The starting design is a 94-residue minibinder that rests two of its helices, and the loop between them, against a DUF600 domain-containing protein from Pseudomonadota.

Target sequence: MIDDLYNKIGQILVVSCPDDAVKIVTGIQIAKEDDAVSYYFNYFDNKNNKKEFKPVSKARDDIFYTMLELKKYFIDNNLTNGKPIWAGCIVEIDIKNSKINFEFKYERFIPLFEGDDLKD

Starting binder sequence: RKLKKKSRKEIKEVASKAYEYLSENDREKLNLLLNLDFEETRKGGDDDEDDDYENMLYLVEQVIYFLELVAKRSKYGDEIEEVIEEIEEEFFEN

Structure prediction before any mutation:
Amino acid sequence: MIDDLYNKIGQILVVSCPDDAVKIVTGIQIAKEDDAVSYYFNYFDNKNNKKEFKPVSKARDDIFYTMLELKKYFIDNNLTNGKPIWAGCIVEIDIKNSKINFEFKYERFIPLFEGDDLKD
Amino acid sequence: RKLKKKSRKEIKEVASKAYEYLSENDREKLNLLLNLDFEETRKGGDDDEDDDYENMLYLVEQVIYFLELVAKRSKYGDEIEEVIEEIEEEFFEN
């Protein structure tokens, strides 16, 4: 069940990335009210050049709703070990080795506006 | 549309027919779609693919969508489209 939510995020990112991508690094941050998402989508080519990409609107919506479902799963199953629920995650995909890693971030890590210093 | 009752093994078998028309990188993307590492940590075997209709539907649709995107930019677009048609015929009811 939870593996299916991780798999959905990975599937969306792999389908959405450019054809020269060998690695994806994406940040996804959910607003406190669960009514908005902030993200960045980066990939690396085979020469290790970092580039940006932008999934289509439906793919970004699917990411948002899947993240909300994942958040609910963590809360319902007490998976935060007494901490407040995470703000989002960084997803790294090594396409060649079929490896995906989720690093959950318990503090904001994506600026919401120009000048946002992430201090709250 | 309604997904027939199929296993992950069956989607892997049909989708793998596209491999000879894909670049190495696109083959690895398709492998990732079909064989995500998180499934290794679950002792599910082949029976778990049959029990989760919504996740199987999402997988099949994402595989088709991926192949459609590749077909648009591939010199083997027609051949990839034939694999897509086979997936649609084998996995979806009319």
């Amino acid at each position: 069940m939870i593996d299916d939510l991780y798999n959905k995020i990975g599937q969306i990112l792999v389908v959405s990335c450019p054809d020269d991508a060998v690695k994806i690094v994406t940040g996804i941050q959910i607003a406190k009210e669960d009514d908005a998402v902030s993200y960045y989508f980066n990939y690396f080519d085979n020469k290790n050049n970092k580039k940006e990409f932008k999934p289509v609107s439906k793919a970004r919506d699917d990411i948002f709703y899947t993240m909300l479902e994942l958040k609910k799963y963590f809360i319902d199953n007490n998976l935060t070990n007494g901490k407040p629920i995470w703000a989002g995650c960084i997803v790294e995909i090594d396409i060649k080795n079929s490896k995906i890693n989720f690093e959950f971030k318990y503090e904001r890590f994506i600026p919401l506006f120009e000048g946002d210093d992430l201090k709250d | 549309r309604k997904l027939k009752k199929k296993s992950r093994k069956e989607i892997k078998e049909v989708a793998s027919k596209a491999y000879e028309y894909l670049s190495e990188n696109d083959r690895e993307k398709l492998n990732l779609l079909l064989n995500l590492d998180f499934e290794e940590t679950r002792k599910g075997g082949d029976d778990d693919e049959d029990d989760d209709y919504e996740n199987m539907l999402y997988l099949v649709e994402q595989v088709i969508y991926f192949l459609e995107l590749v077909a648009k930019r591939s010199k083997y677009g027609d051949e990839i489209e034939e694999v897509i048609e086979e997936i649609e015929e084998e996995f979806f009811e009319n």

All structures and binding outcomes here are computed, and none has been tested by experiment.

On the binder's second helix, K29, L32 and L33 gather around target V14, while N25 and K29 hydrogen-bond to the backbone of the target loop from C17 to A21. In the binder's connecting loop, L36 lies against target N7 and Q11. The third helix runs from binder N55, beside target D4, to binder R73, beside target D19. Each step changes the binder and is compared with the reference, meaning the best design so far.

Is binding preserved with Q to Y at position 62 and R to K at position 73?

Prediction: No, binding is expected to weaken. Binder Q62 only grazes target Q11, I12 and V15, while R73 forms a salt bridge with target D19. Tyrosine adds bulk and lysine keeps the charge with less reach, so either could spoil the fit, but the variant cannot be placed reliably enough to tell.

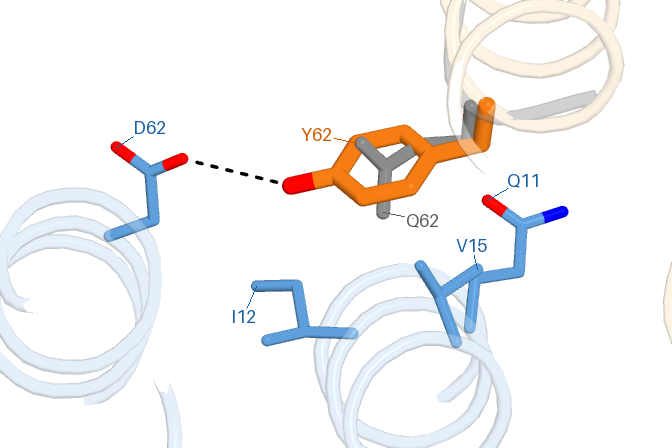
Q to Y at position 62 is shown beside target Q11, I12 and V15, with the old side chain gray, the new one orange and target residues blue. Here and below, any dashes link polar atoms that lie close in one sampled model; the text counts only contacts that most of the models share.

Would you expect D to Y at position 37 and Y to E at position 58 to destabilise the complex?

Prediction: Yes, it is likely destabilised. Binder D37 has no lasting contact, but Y58 leans on target K8 and I12 and hydrogen-bonds to target D62. Glutamate removes the ring and may repel that aspartate, though the variant's pose is uncertain and the two changes cannot be separated.

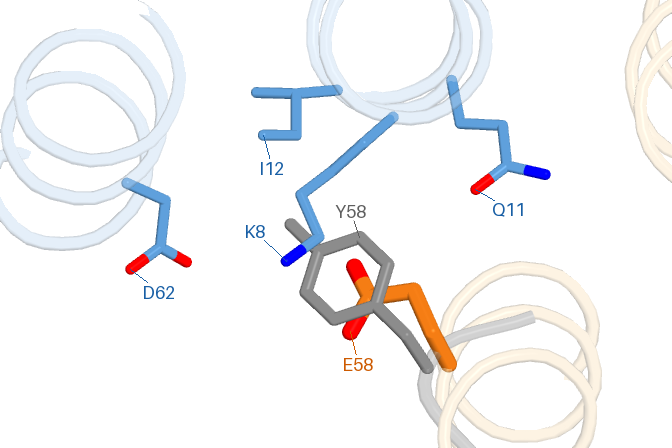
Y to E at position 58 is shown with target K8, Q11, I12 and D62.

Does L to S at position 36 reduce the binder's affinity for the target?

Prediction: Yes, computed affinity decreases. Binder L36 rests against target N7 and Q11, and with serine no dependable pose emerges. A small polar side chain probably covers too little of this stretch of target helix.

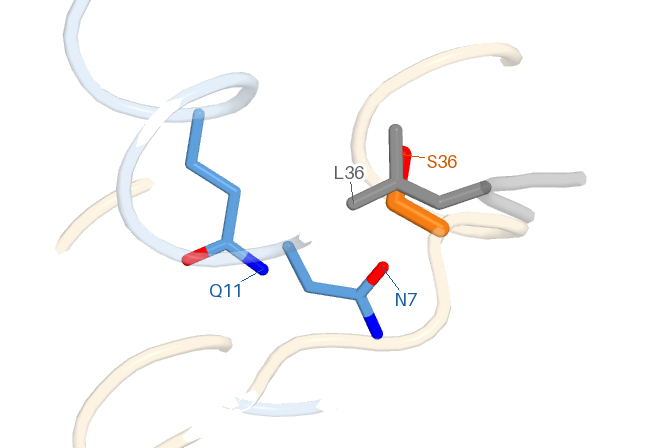
L to S at position 36 is overlaid on the reference pose, near target N7 and Q11.

What do L to E at position 32 and F to L at position 38 do to affinity?

Prediction: They reduce the modelled affinity. Binder L32 nestles against target V14, I95 and S98, and binder F38 against target Y6, I100 and F102. The variant's placement is unresolved, but a charge in the first, largely nonpolar patch or a smaller side chain in the second could each be costly.

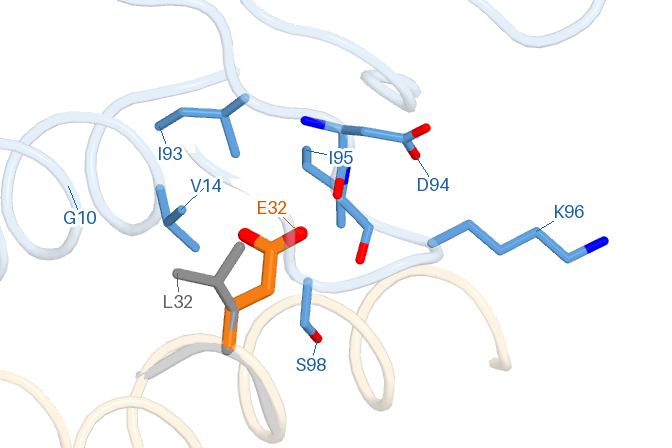
L to E at position 32 is overlaid on the reference pose, near target V14, I95 and S98.

Any binding benefit from N to K at position 55 and Q to W at position 62?

Prediction: None, the pair is a predicted liability. Binder N55 hydrogen-bonds to target D4, and binder Q62 lightly touches the same target helix. Lysine could in principle pair with D4, but no trustworthy pose supports that. Loss of the asparagine's bond or crowding by tryptophan may be responsible.

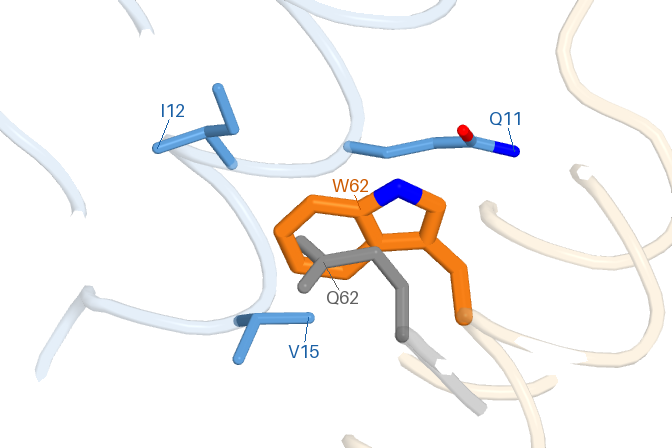
Q to W at position 62 is shown with target Q11, I12 and V15.

What is the impact on binding strength of L to I at position 36 and D to L at position 52?

Prediction: Computed binding strength decreases. Replacing binder D52 removes a negative charge close to target D4, which ought to ease repulsion. Isoleucine, however, branches nearer the backbone than leucine and may sit less well on target N7 and Q11. Without a reliable pose, the cause stays open.

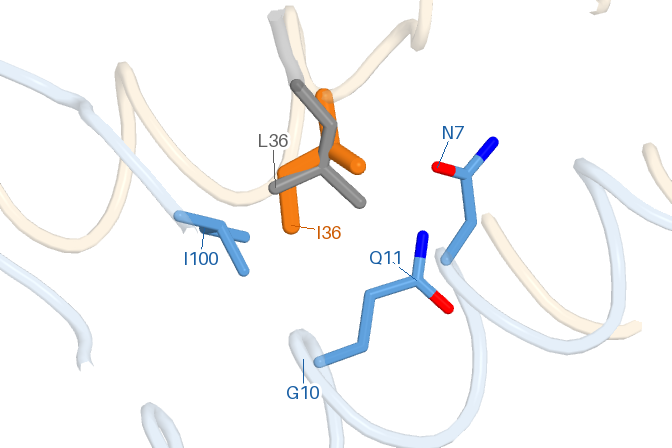
L to I at position 36 is shown with target N7, G10, Q11 and I100.

Is binding preserved with L to P at position 36 and Y to E at position 58?

Prediction: No, modelled binding is reduced, and the arrangement of the complex becomes uncertain. The binder gives up both the leucine on target N7 and Q11 and the ring on target K8 and I12. Proline also restricts the backbone and might distort the binder's loop.

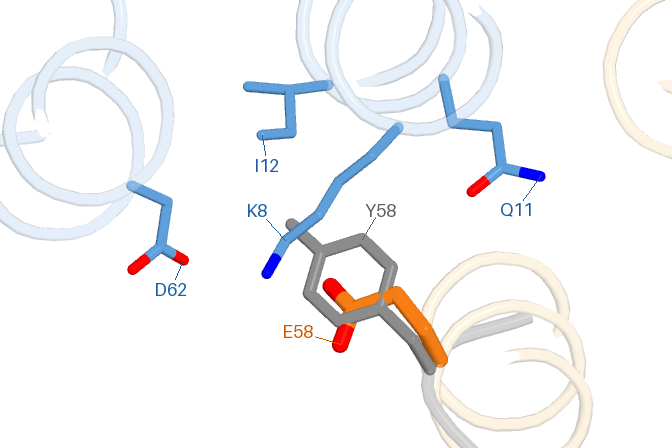
Y to E at position 58 appears beside target K8, Q11, I12 and D62.

Would you expect L to Q at position 32 and L to A at position 36 to destabilise the complex?

Prediction: Yes, the complex is likely less stable. Glutamine puts a polar group where leucine meets target V14 and I95, and alanine shortens the side chain facing target N7 and Q11. Lost packing is a plausible cause, although the variant has no clear pose to confirm it.

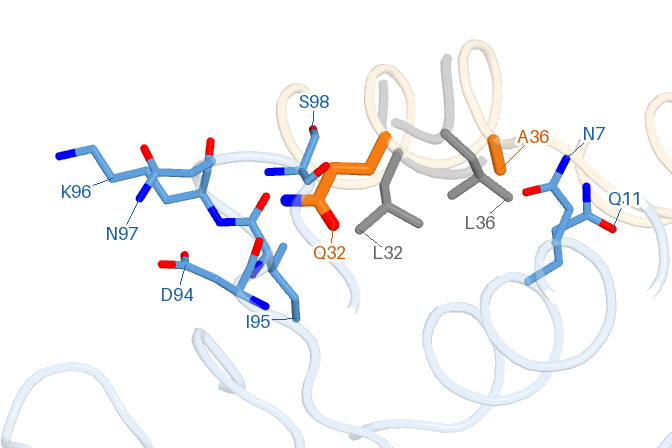
L to Q at position 32 and L to A at position 36 are overlaid on the reference pose, near target N7, Q11, I95 and S98.

Do E to K at position 28 and Y to E at position 65 reduce affinity?

Prediction: No, computed affinity rises greatly, and this variant becomes the reference. Binder E28 touches only target K96, whereas K28 also lies along target I95 and hydrogen-bonds to the K96 backbone. Position 65 keeps its contact with target V15, and a hydrogen bond to the target D19 backbone passes from binder N25 to K29. Lysine's long chain and terminal amine seem well suited to the target loop at I95 and K96, but the gain belongs to the two changes together.

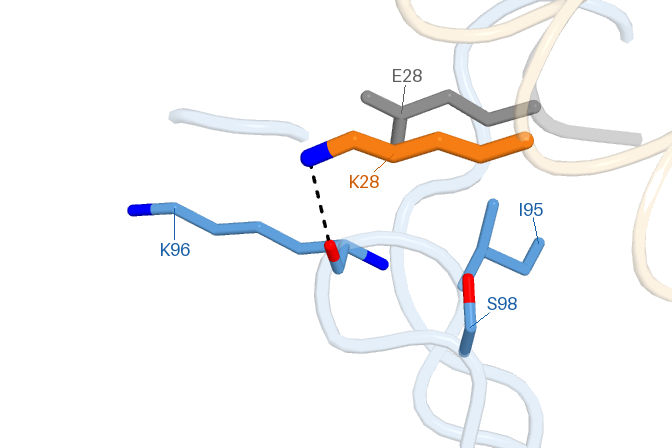
E to K at position 28 is shown with target I95, K96 and S98.

What do L to F at position 36 and E to K at position 65 do to affinity?

Prediction: They raise the expected affinity, and both enter the reference. Before this step, binder L36 touches only target N7. F36 spreads across target N7, G10, Q11 and I100, and its backbone hydrogen-bonds to N7. Because glycine has no side chain, G10 may leave a hollow that suits a flat ring. Binder position 65 still meets target V15, so the contacts point toward phenylalanine without isolating its effect.

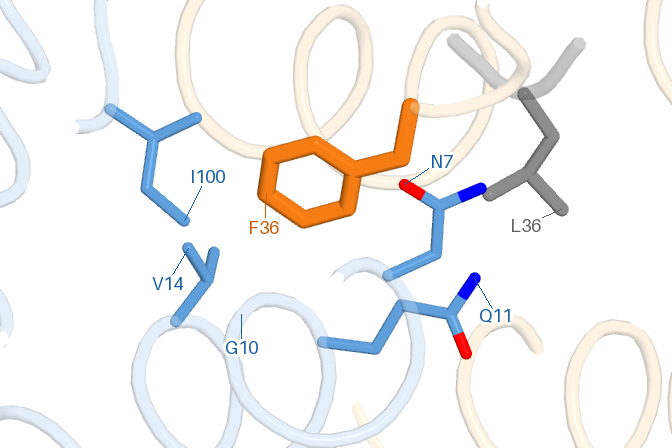
L to F at position 36 is shown with target N7, G10, Q11 and I100.

Any binding benefit from K to E at position 28 and F to D at position 36?

Prediction: None, they are a large predicted liability and leave no credible pose. Glutamate's side chain cannot donate the hydrogen bond that binder K28 gives to the target K96 backbone. Aspartate, short and charged, is probably a poor substitute for a ring lying on target G10 and I100.

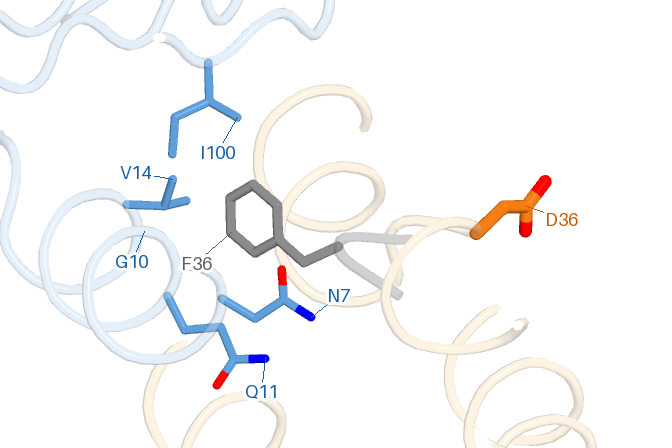
F to D at position 36 is overlaid on the reference pose, near target N7, G10, Q11 and I100.

How do F to T at position 36 and R to Y at position 73 affect binding strength?

Prediction: Modelled binding strength falls sharply. The binder shifts, and T36 keeps none of the ring's contacts. Binder Y73 trades the salt bridge with target D19 for contact with target I12, V15, K58 and A59 and a hydrogen bond to target D62. Binder K29 gains bonds to the backbone of target V14 and C17, but binder K28 lets go of target K96 and binder N25 loses its bond to target A21. The new contacts apparently do not make up for the old.

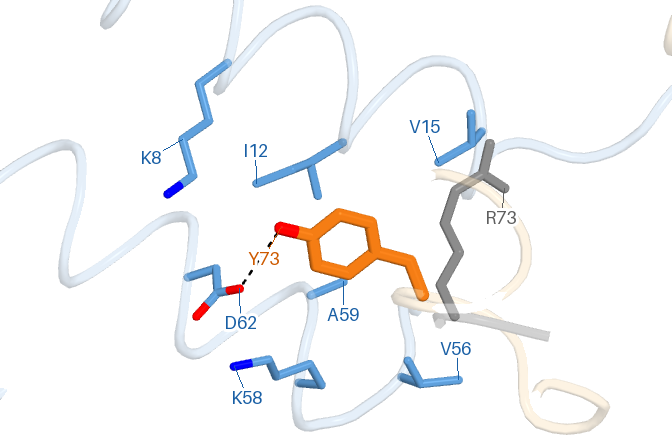
R to Y at position 73 is shown near target I12, V15, K58, A59 and D62, with the old binder laid onto the new pose.

Is binding preserved with R to K at position 8 and L to E at position 32?

Prediction: No, predicted binding is greatly reduced. Binder R8, on the first helix, only brushes target D4, and lysine retains its charge. The likelier cause is the acid replacing binder L32 against nonpolar target V14 and I95, though that change is not tested alone and the pose is unresolved.

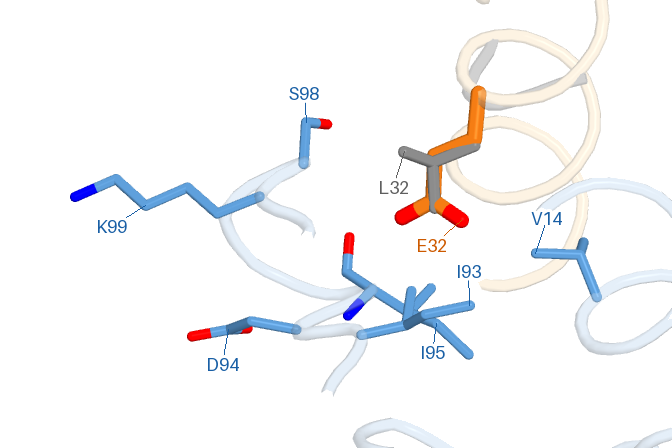
L to E at position 32 is laid onto the reference pose beside target V14, I93, I95 and S98.

Would you expect K to L at position 28 and L to N at position 59 to destabilise the complex?

Prediction: Yes, stability likely drops. Binder L28 still touches target K96 but loses the backbone hydrogen bond and the contact with target I95. Binder N59 gains a hydrogen bond to target Q11, which L59 hardly reaches. That bond seems not to repay the loss of the lysine, the leucine or both.

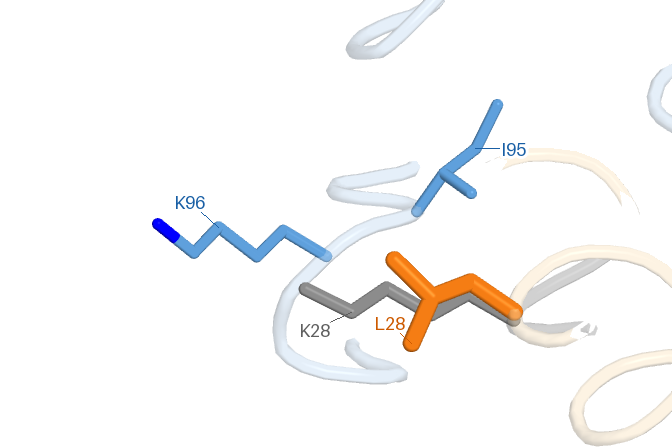
K to L at position 28 is shown with target I95 and K96.

Does F to V at position 36 reduce affinity?

Prediction: Yes, computed affinity decreases steeply. Binder V36 makes no consistent contact where F36 covers target N7, G10, Q11 and I100. This single change isolates the position and suggests that being hydrophobic is not enough, since the side chain also needs the size and shape to span the site.

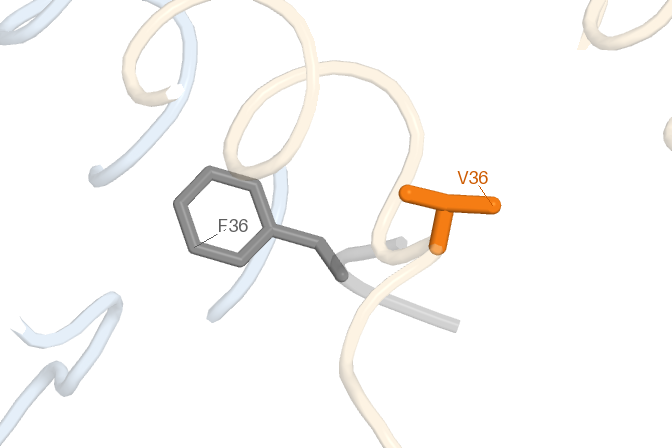
F to V at position 36 is shown with the old binder laid onto the new pose and no target residue near enough to draw.

What does L to K at position 69 do to affinity?

Prediction: It raises the predicted affinity, making this variant the reference. On the third helix, binder L69 only skims target V15, whereas K69 hydrogen-bonds to that residue's backbone. Carbonyl groups near the end of a helix often lack partners within it, so the lysine's amine probably finds an available acceptor.

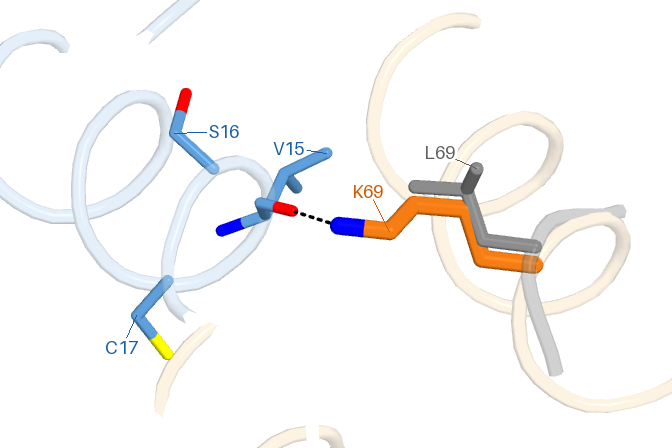
L to K at position 69 is shown with target V15, S16 and C17.

Any binding benefit from F to S at position 36 and Q to W at position 62?

Prediction: None, binding is expected to suffer badly. In the reference, binder F36 covers target N7, G10 and I100, and binder Q62 rests on target V15. The variant cannot be positioned with confidence. Losing the ring could explain much of the drop, and tryptophan may add crowding.

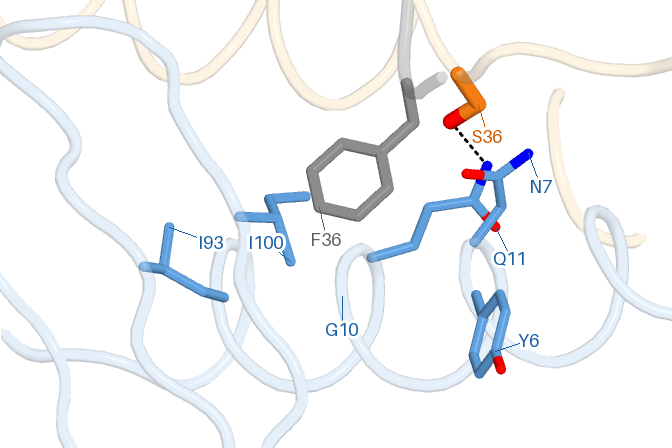
F to S at position 36 is shown with target N7, G10, Q11 and I100.

What is the impact on binding strength of D to T at position 37 and N to E at position 55?

Prediction: Computed binding strength decreases greatly. Binder position 37 loses only a faint touch with target N7. Binder E55 stays against target D4 but replaces the asparagine's hydrogen bond with a meeting of two negative charges, which is the more plausible cause.

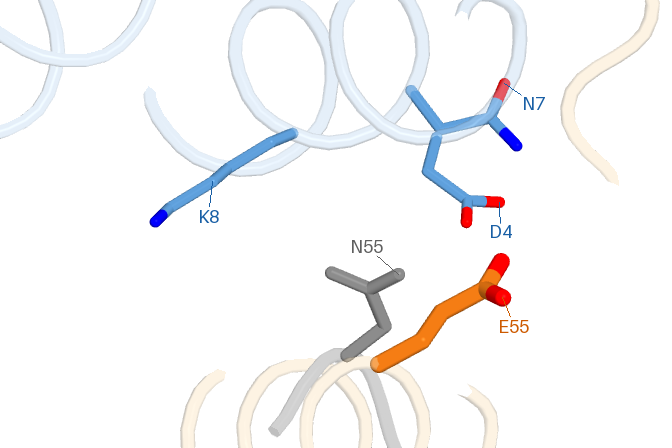
N to E at position 55 is shown with target D4, N7 and K8.

The best design overall carries E to K at position 28, L to F at position 36, Y to K at position 65 and L to K at position 69. It is predicted to bind far better than the start.

Final binder sequence: RKLKKKSRKEIKEVASKAYEYLSENDRKKLNLLLNFDFEETRKGGDDDEDDDYENMLYLVEQVIKFLEKVAKRSKYGDEIEEVIEEIEEEFFEN

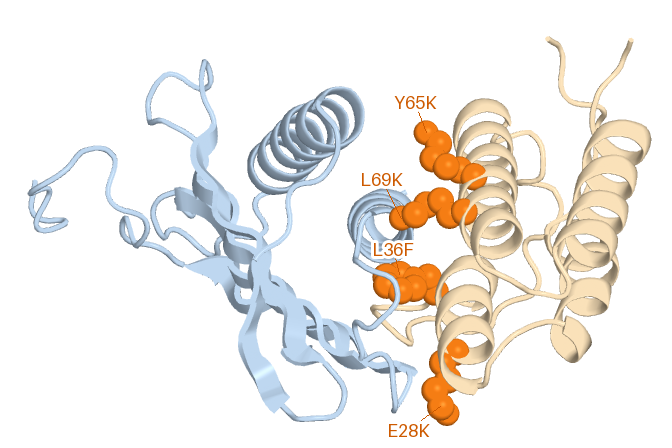
The whole final complex is shown with the target pale blue, the binder pale orange and side chains that differ from the start as orange spheres.

What does this target want from a binder?

The predictions favor a nonpolar centre, with phenylalanine at binder position 36 over target N7, G10 and I100, and leucine at 32 against target V14 and I95. Binder L33 adds neighbouring contacts but is never varied.

Around that centre, they favor hydrogen-bond donors that reach the target's backbone: lysine at 69 for V15 and, on evidence from paired changes, lysine at 28 for K96. Binder N25 and K29 make similar bonds to the target loop around D19. Paired changes also support keeping a neutral asparagine at 55 beside target D4, tyrosine at 58 against target K8, I12 and D62, and arginine at 73 opposite target D19. Binder K65 has no evident contact in the final complex, so its role is unclear.

The predictions most clearly disfavor small side chains at binder position 36, polar or not. With less certainty, they also disfavor polar or charged residues at 32, acids at 28, 55 and 58, and bulky aromatics at 62.